# Substitutions in a minibinder against a Giardia ubiquitin-conjugating enzyme

## The starting interface

The starting design is a helical minibinder of 76 residues that lays its first two helices against a helix and the neighbouring strand and loops of ubiquitin-conjugating enzyme E2 from Giardia intestinalis. All structures and outcomes here are computed predictions that await testing by experiment.

Target sequence: MEPTAEFLSEGARTERLLRELHLLSREAGVILTLPSSGYINTFYVTMKVSKGAYLGRQLTFMVDVPHKWPQIPPRFLCGYRRMFHPNVSSDGRVCLNLLRDDYEPSYTLVSLLMAILCVVEEPGLEHPLNLDAAKAVERGEWEKIVSAHLQHEQGINTFPLPDEQPVAQA

Starting binder sequence: SDENKEQVLLAALHLLAQAETQEEVDNIIEIHLGVINDSSFSLEKVLEIADRMPDSPQRRQLKAAIREFDKARRAQ

Folding the sequences together gives this model.
């Protein structure tokens, strides 16, 4: 028997996304920022870090839900572009197997966001994106280095709000 | 938080206005009621939120469902 493609209709996809936003709205410590336009495919989630070098900080992630979601995973981009973290790229992407090889369409946005927070709190060293940060973690220096960087930072969440973006001048 | 939930209700209103089938309307209303059930919003507040979308058969169905939900809650 041939497995059928499990693409949701546009309406069913939208309904699932709304249900997942409801779940996020219930989650303690989560701050949703939805566009006032009603366009819910891109939005922001702010979460407080409870462990590790960024303990006590609030990090904002842009959540991008592609048209073919949930068949392909959503994308997450951390707004703090100066993260010194083994699993976060310089442009704010988080490397997580649940977003690639281990992704399943049944995974909720809540579960993926919690997994992202876990990686932020407890770095993975198997396949680091940032070798210098991975070495710092291995040497027990990560928290000290991040602490020094943060003493000189104004605000850790640097995303522009989703409602307006200046157009580049010609 | 109730601030999160208000944002979700507003998003649900935009989607309700765009719904093309009764099945879509029914499903969006169900989600709307679920958000209301998790909130501390008064009936007055939730009807005020619903009024932010233009009058339509969908809005009338939503408001009727909200009133029915509220009545059932009070009967408990």
């Amino acid at each position: 028997m041939e497995p059928t493609a499990e693409f949701l209709s546009e309406g069913a996809r939208t309904e699932r996304l709304l249900r997942e936003l409801h779940l996020l709205s219930r989650e303690a410590g989560v701050i949703l920022t939805l566009p006032s336009s009603g366009y819910i495919n891109t939005f922001y989630v702010t979460m407080k870090v409870s462990k590790g070098a960024y303990l006590g900080r609030q990090l904002t992630f842009m959540v991008d839900v592609p048209h073919k979601w949930p068949q392909i995973p959503p994308r997450f981009l951390c707004g703090y572009r100066r993260m010194f973290h083994p699993n976060v790229s310089s442009d704010g992407r988080v490397c997580l197997n649940l977003l690639r090889d281990d992704y399943e369409p049944s995974y909720t946005l809540v579960s993926l966001l919690m997994a992202i927070l876990c990686v932020v709190e407890e770095p993975g060293l198997e396949h680091p994106l940032n070798l210098d940060a991975a070495k710092a973690v291995e040497r027990g220096e990560w928290e000290k280095i991040v602490s020094a960087h943060l003493q000189h930072e104004q605000g850790i969440n640097t995303f522009p709000l989703p409602d307006e973006q200046p157009v580049a001048q010609a | 938080s109730d601030e999160n939930k208000e944002q979700v209700l507003l998003a649900a209103l935009h989607l309700l206005a765009q719904a093309e089938t009764q099945e879509e309307v029914d499903n969006i209303i169900e989600i709307h009621l679920g958000v209301i059930n998790d909130s501390s919003f008064s009936l007055e507040k939730v009807l005020e939120i619903a009024d932010r979308m233009p009058d339509s058969p969908q809005r009338r169905q939503l408001k009727a469902a909200i009133r029915e939900f509220d009545k059932a809650r009070r009967a408990q």

On binder helix 1, Val8, Ala12 and Leu15 cover a largely nonpolar patch formed by target Thr14, Leu18 and Leu21. Binder Asn4 hydrogen-bonds to the target backbone at Val30 and Leu32, Gln7 does so at Leu32 and Leu34, and His14 rests on target Ser37 and Gly38.

On helix 2, Asn27 hydrogen-bonds to target Glu15, while Ile31 lies across target Glu15, Leu18 and Arg19. Binder Gly34, Val35 and Asp38 gather around target His22, and Asp38 also forms a salt bridge with target Arg26. Each new design is built on and compared with the baseline, the best design so far.

## The target helix and adjoining strand

The first design combines A12M, L15F and E23Y and ranks far lower than the start. Binder Ala12 and Leu15 both sit against target Leu18, whereas Glu23 only grazes target Glu15. Two larger side chains may crowd the same leucine, but the variant has no reliable placement in which to check this.

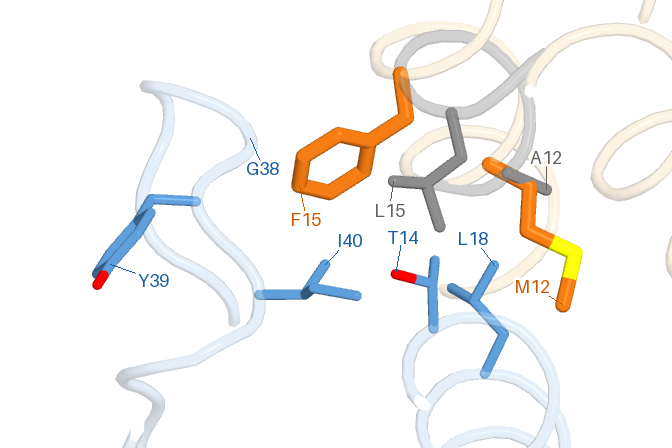
L15F and A12M near target Thr14, Leu18 and Ile40, with old side chains in gray, new ones in orange and target residues in blue. Here and below, any dashes link polar atoms that lie close in one sampled model; the text counts only contacts that most of the models share.

With Q7R, A12L, Q22E and R52K, the design again ranks far lower, and its position on the target is uncertain. Arginine replaces the amide that bonds to the backbone of target Leu32 and Leu34, and leucine adds bulk against target Leu18. These are likelier causes than the changes at binder positions 22 and 52, which have no lasting target contact.

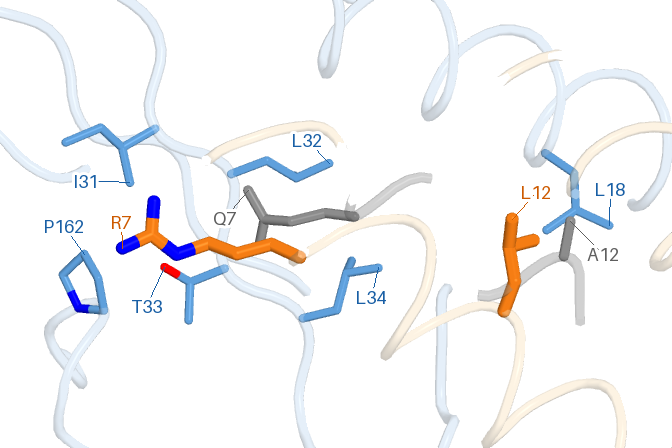
Q7R and A12L with target Leu18 and the segment from Ile31 to Leu34.

V8L, E24H and D38L together rank far lower. No dependable complex is predicted, but leucine cannot reproduce the hydrogen bond and salt bridge that binder Asp38 makes with target His22 and Arg26. Lengthening Val8 may also disturb its fit on target Leu21.

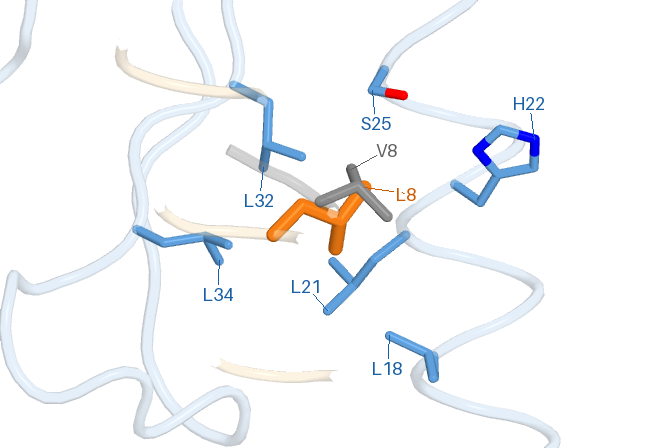
V8L among target Leu18, Leu21, His22 and Ser25.

A design carrying N4H, Q7F and E23Q ranks far lower and cannot be placed with confidence. The amides of binder Asn4 and Gln7 can both donate and accept hydrogen bonds, which suits the target backbone at Val30, Leu32 and Leu34. Replacing both with rings plausibly disrupts that pairing.

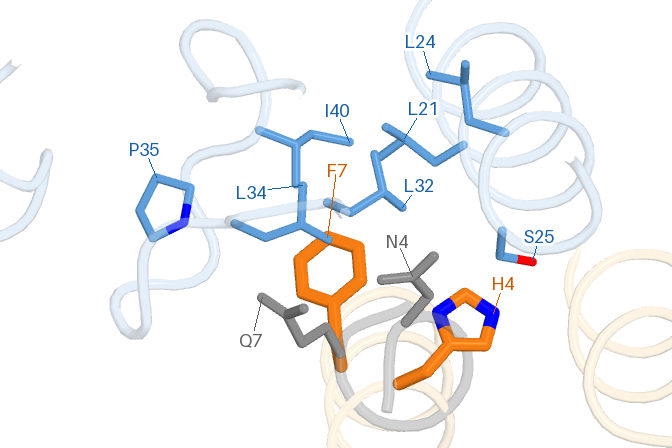
N4H and Q7F, overlaid on the baseline pose, near target Ser25, Leu32 and Leu34.

## The target's Gly38 loop and Glu15

The combination of D2E, H14Q and N27A ranks higher. Binder position 2 makes no stable contact before or after. Gln14 keeps the packing on target Gly38 but not Ser37, and Ala27 still touches target Glu15 while giving up the hydrogen bond. These contacts do not explain the gain, although alanine's preference for helices may help. All three substitutions pass into the new baseline.

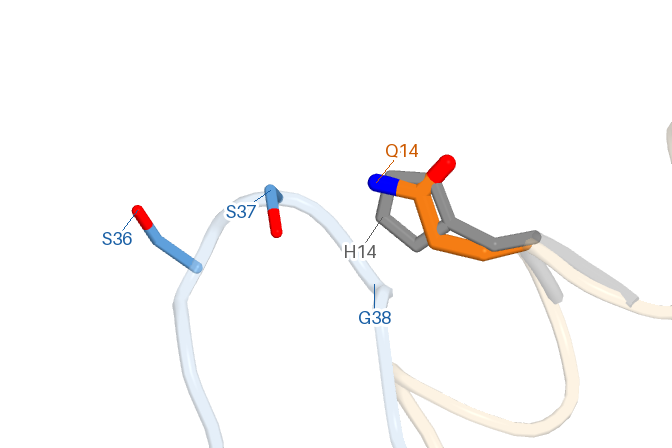
H14Q beside target Ser36, Ser37 and Gly38.

## The Leu18 patch and its polar borders on the target

Adding N4P, L15S, I31Q and G34A gives a design that ranks far lower, with no trustworthy binding geometry. Proline lacks the amide through which binder Asn4 holds the target backbone. Serine and glutamine also put polar groups where Leu15 and Ile31 cover target Leu18, so several losses may combine.

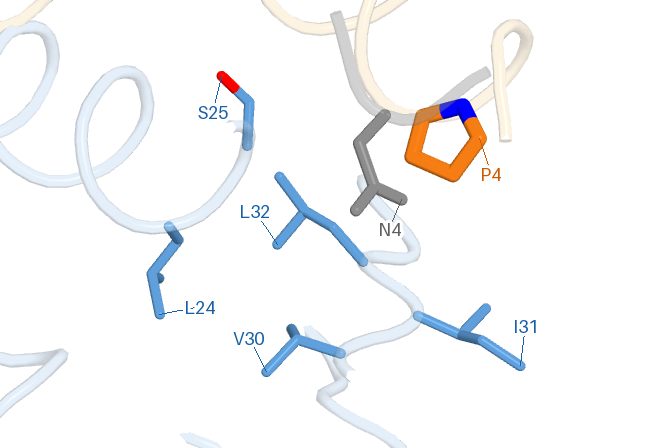
N4P, overlaid on the baseline pose, with target Ser25, Val30 and Leu32.

Q7Y, A12V, L15P and E30K place the design far lower than the baseline. Binder Tyr7 lies against target Leu32 and Leu34 without the former hydrogen bonds, and Val12 only skims target Leu18. Pro15 retains contact with target Thr14 and Leu18, though proline probably strains helix 1. Lys30 loses the faint contact of Glu30 with target Arg19.

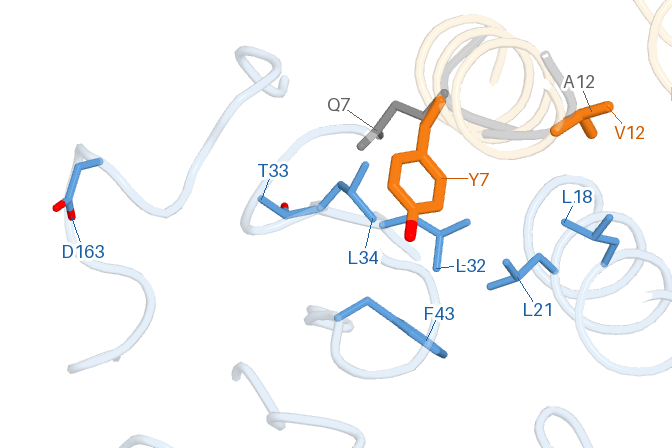
Q7Y and A12V near target Leu18, Leu21, Leu32 and Leu34.

The design with E24H, A27Y, I31R and D38W ranks far lower. The binder shifts, bringing His24 onto target Phe7 and Tyr27 loosely alongside. Arg31 gives up the isoleucine's packing on target Leu18 and Arg19, and Trp38 finds no steady partner in place of target His22 and Arg26. The disruption reaches unchanged residues too: binder Leu15 leaves target Thr14, and Val35 leaves target His22.

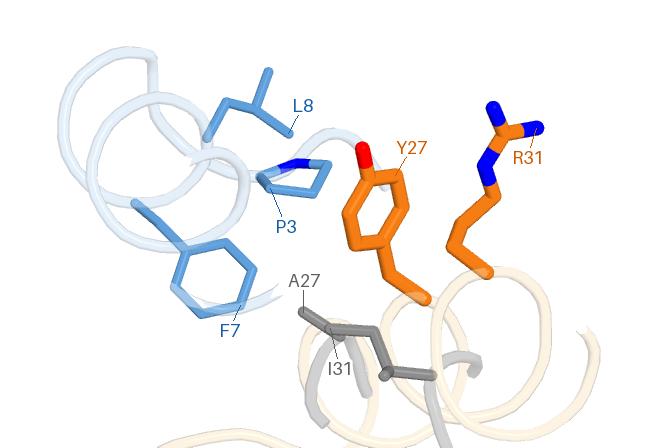
I31R and A27Y near target Pro3, Phe7 and Leu8, with the baseline binder overlaid on the variant's pose.

Introducing N4T, Q7Y, I28V and I31W sends the design far lower and leaves its placement unresolved. Both amides that bond to the target backbone are gone. Binder Ile28 and Ile31 each contact target Leu18 in the baseline, so shrinking one while enlarging the other may also spoil the nonpolar fit.

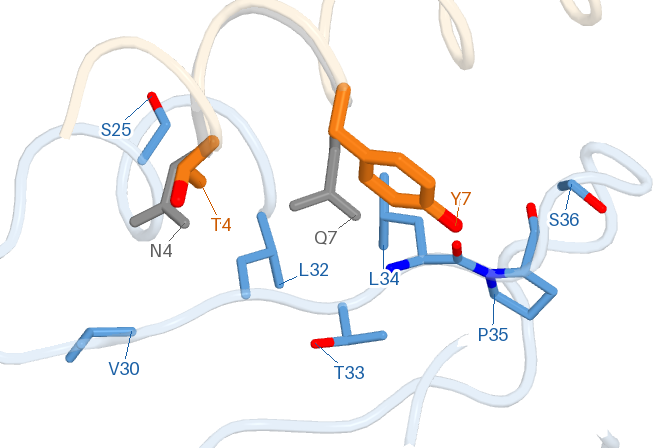
Q7Y and N4T, overlaid on the baseline pose, along target Val30, Leu32 and Leu34.

A far lower rank follows V8M, A12G, Q14E and D38Q, with no reliable model of the complex. Glycine removes the methyl group that binder Ala12 sets against target Leu18 and tends to loosen helices. Gln38 lacks the charge to pair with target Arg26, and Met8 may be too long beside target Leu21.

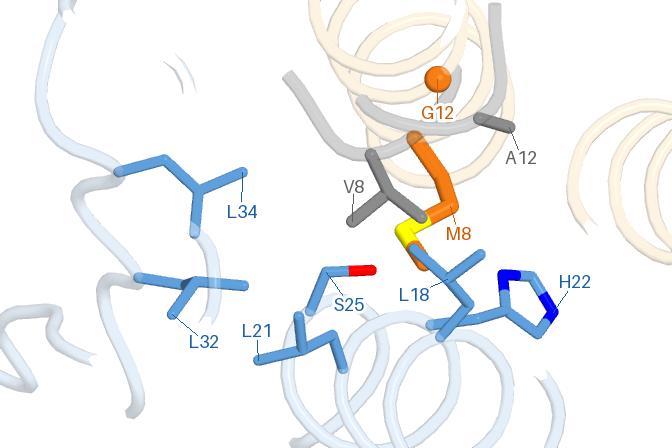
V8M and A12G facing target Leu18, Leu21 and His22.

## The interface edges and target His22

The design bearing Q14L, E24H, A27K and G34V ranks lower. It nevertheless gains contacts: binder His24 packs against target Glu10 and Gly11 and bonds to the latter's backbone, Lys27 forms a salt bridge with target Glu15, and Asn4 and Val8 extend their reach. Leu14 stays on target Gly38. However, Val34 loses the backbone hydrogen bond of Gly34 to target His22, and Gln7 loses its bond to target Leu32. The additions may not compensate for this altered fit.

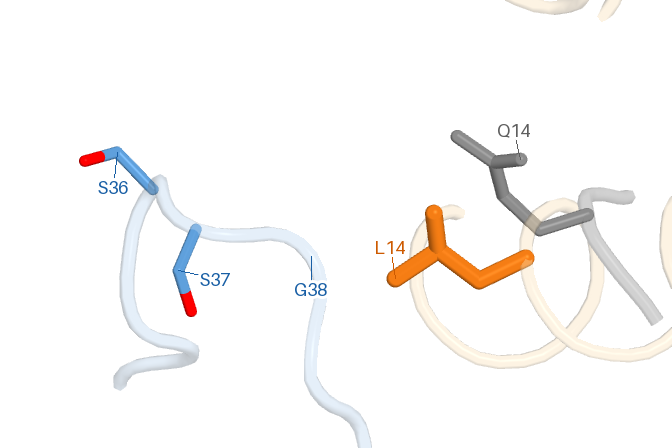
Q14L next to target Ser36, Ser37 and Gly38.

## The target's strand backbone and helix face

N4T, L10H, A12L and E30Q yield a design that ranks far lower and docks without confidence. Threonine is polar but may not reach the backbone of target Val30 and Leu32 as binder Asn4 does, and Leu12 again adds bulk at target Leu18. Binder positions 10 and 30 have little or no contact in the baseline.

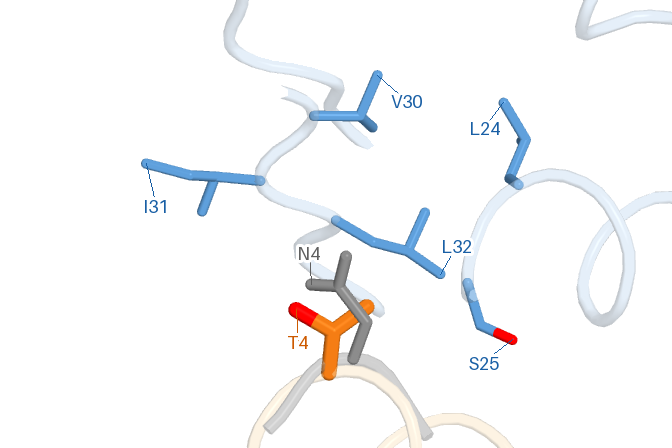
N4T, overlaid on the baseline pose, beside target Ser25, Val30 and Leu32.

With V8Y, A12M, I31V and G34T, the rank is far lower. The new contacts are uncertain, but the compact binder residues Val8, Ala12 and Gly34 face target Leu21, Leu18 and His22, respectively. Enlarging all three could hold the helices away from the target, while Val31 offers less packing surface than isoleucine.

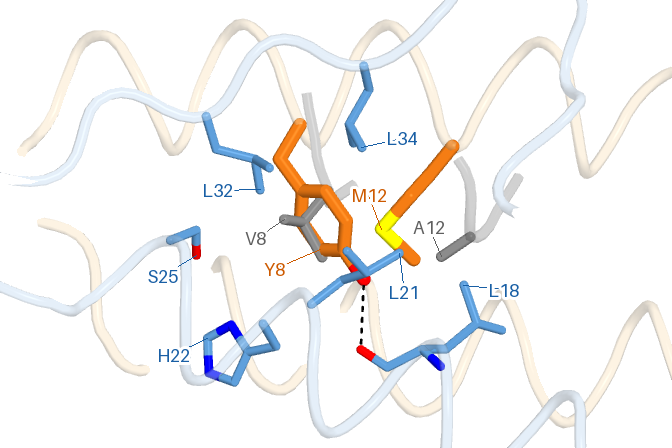
V8Y and A12M with target Leu18, Leu21, His22 and Ser25.

The set N4G, I28Y and D38Q also ranks far lower, without a well-defined complex. It removes both the side chain that bonds to target Val30 and Leu32 and the charge that pairs with target Arg26. It also puts a large ring at a position facing target Leu18, and these effects cannot be separated.

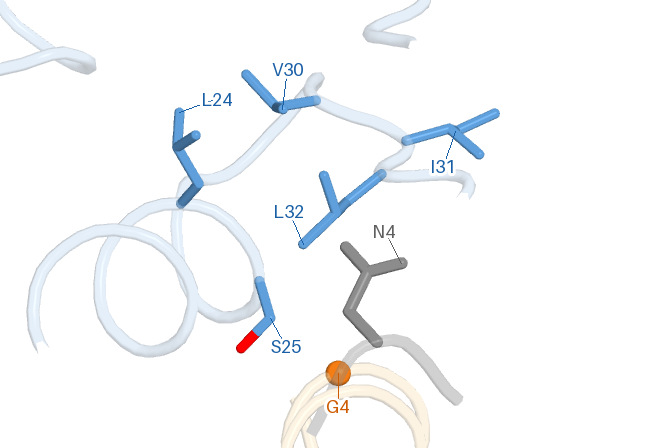
N4G near target Ser25, Val30, Ile31 and Leu32.

K5Q, Q7A, H32Y and D51S leave the rank about level, and the baseline is retained. Binder Ala7 still touches target Leu34 but loses the backbone hydrogen bonds. Position 5 continues to brush target Ser25, and positions 32 and 51 have no steady partner. The Gln7 bonds thus appear dispensable in this combination, so the earlier drops involving position 7 may reflect bulk or the accompanying substitutions.

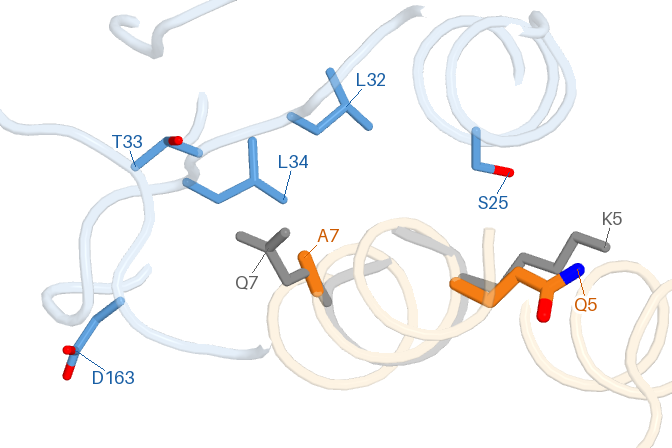
Q7A and K5Q with target Ser25, Leu32, Thr33 and Leu34.

Combining Q7K, L15H, E30I and I31V puts the design far lower, and no convincing arrangement emerges. Binder Leu15 and Ile31 both cover target Leu18 in the baseline, and a polar histidine and a shorter valine probably do so less well. Lys7 also brings a long, charged side chain to the site beside target Leu34.

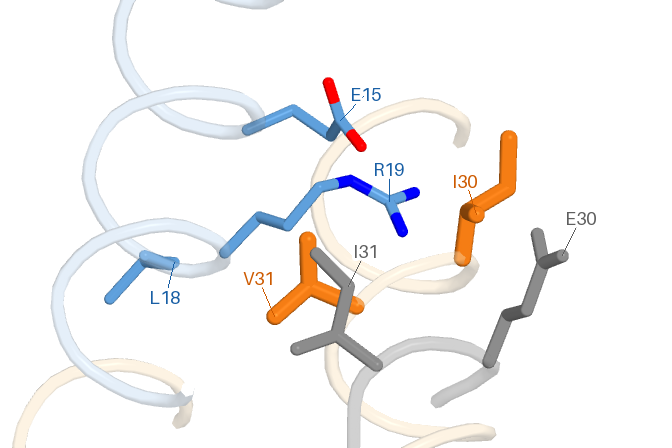
I31V and E30I opposite target Glu15, Leu18 and Arg19.

## The target's Ser37 loop, Leu34 and Glu15

The design with Q14H, H32Y, R52K and F69H ranks higher and becomes the baseline, with all four substitutions kept. Restored binder His14 rests on target Ser37 and Gly38 and now hydrogen-bonds to the Ser37 backbone, while binder Ile31 loses contact with target Glu15. Tyr32, Lys52 and His69 make no persistent target contact. The loop interaction is a plausible source of the gain, but effects on the binder's own fold cannot be excluded.

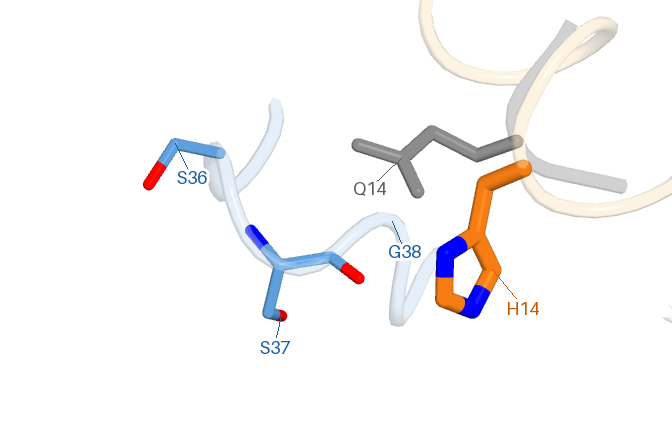
Q14H alongside target Ser36, Ser37 and Gly38.

Q7A, A27N and H69F together rank lower and are not kept. Binder Ala7 again retains packing on target Leu34 without the backbone bonds, Asn27 regains its hydrogen bond to target Glu15, and position 69 stays out of the interface. Because Q7A also appears in a design that ranks level, it cannot be assigned the whole drop.

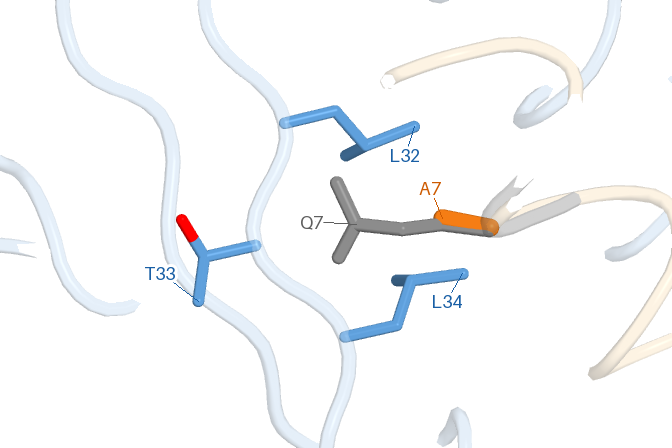
Q7A beside target Leu32, Thr33 and Leu34.

## The complete interface

The best design is the one produced by Q14H, H32Y, R52K and F69H. It ranks higher than the start and has a confidently predicted interface. With histidine back at position 14, its net substitutions are D2E, N27A, H32Y, R52K and F69H.

Final binder sequence: SEENKEQVLLAALHLLAQAETQEEVDAIIEIYLGVINDSSFSLEKVLEIADKMPDSPQRRQLKAAIREHDKARRAQ

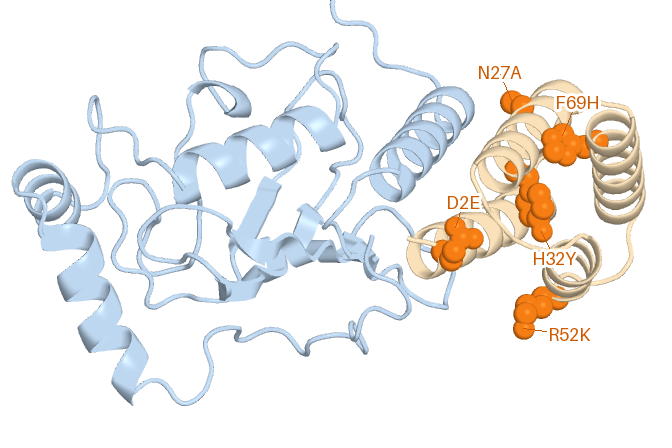
The final complex, with the target in pale blue, the binder in pale orange and side chains that differ from the start as orange spheres.

The predictions favor a close, aliphatic fit along the target helix: binder Val8 on target Leu21, a small Ala12 with Leu15, Ile28 and Ile31 around target Leu18, and Val35 on target His22. Alanine at binder position 27 suffices beside target Glu15.

Around this core, they favor matched polar groups. The binder amides Asn4 and, less strictly, Gln7 bond to the target backbone at Val30, Leu32 and Leu34, and binder His14 engages the target's Ser37 loop. The binder acids Glu30 and Asp38 pair with target Arg19 and Arg26, with Asp38 also bonding to target His22.

The predictions disfavor added bulk at binder positions 7, 8, 12 and 34, polar residues or altered shapes at 15 and 31, proline in helix 1, and loss of Asn4 or Asp38. Since every design changes several residues at once, these preferences are inferred from recurring patterns and remain unproven for any single substitution.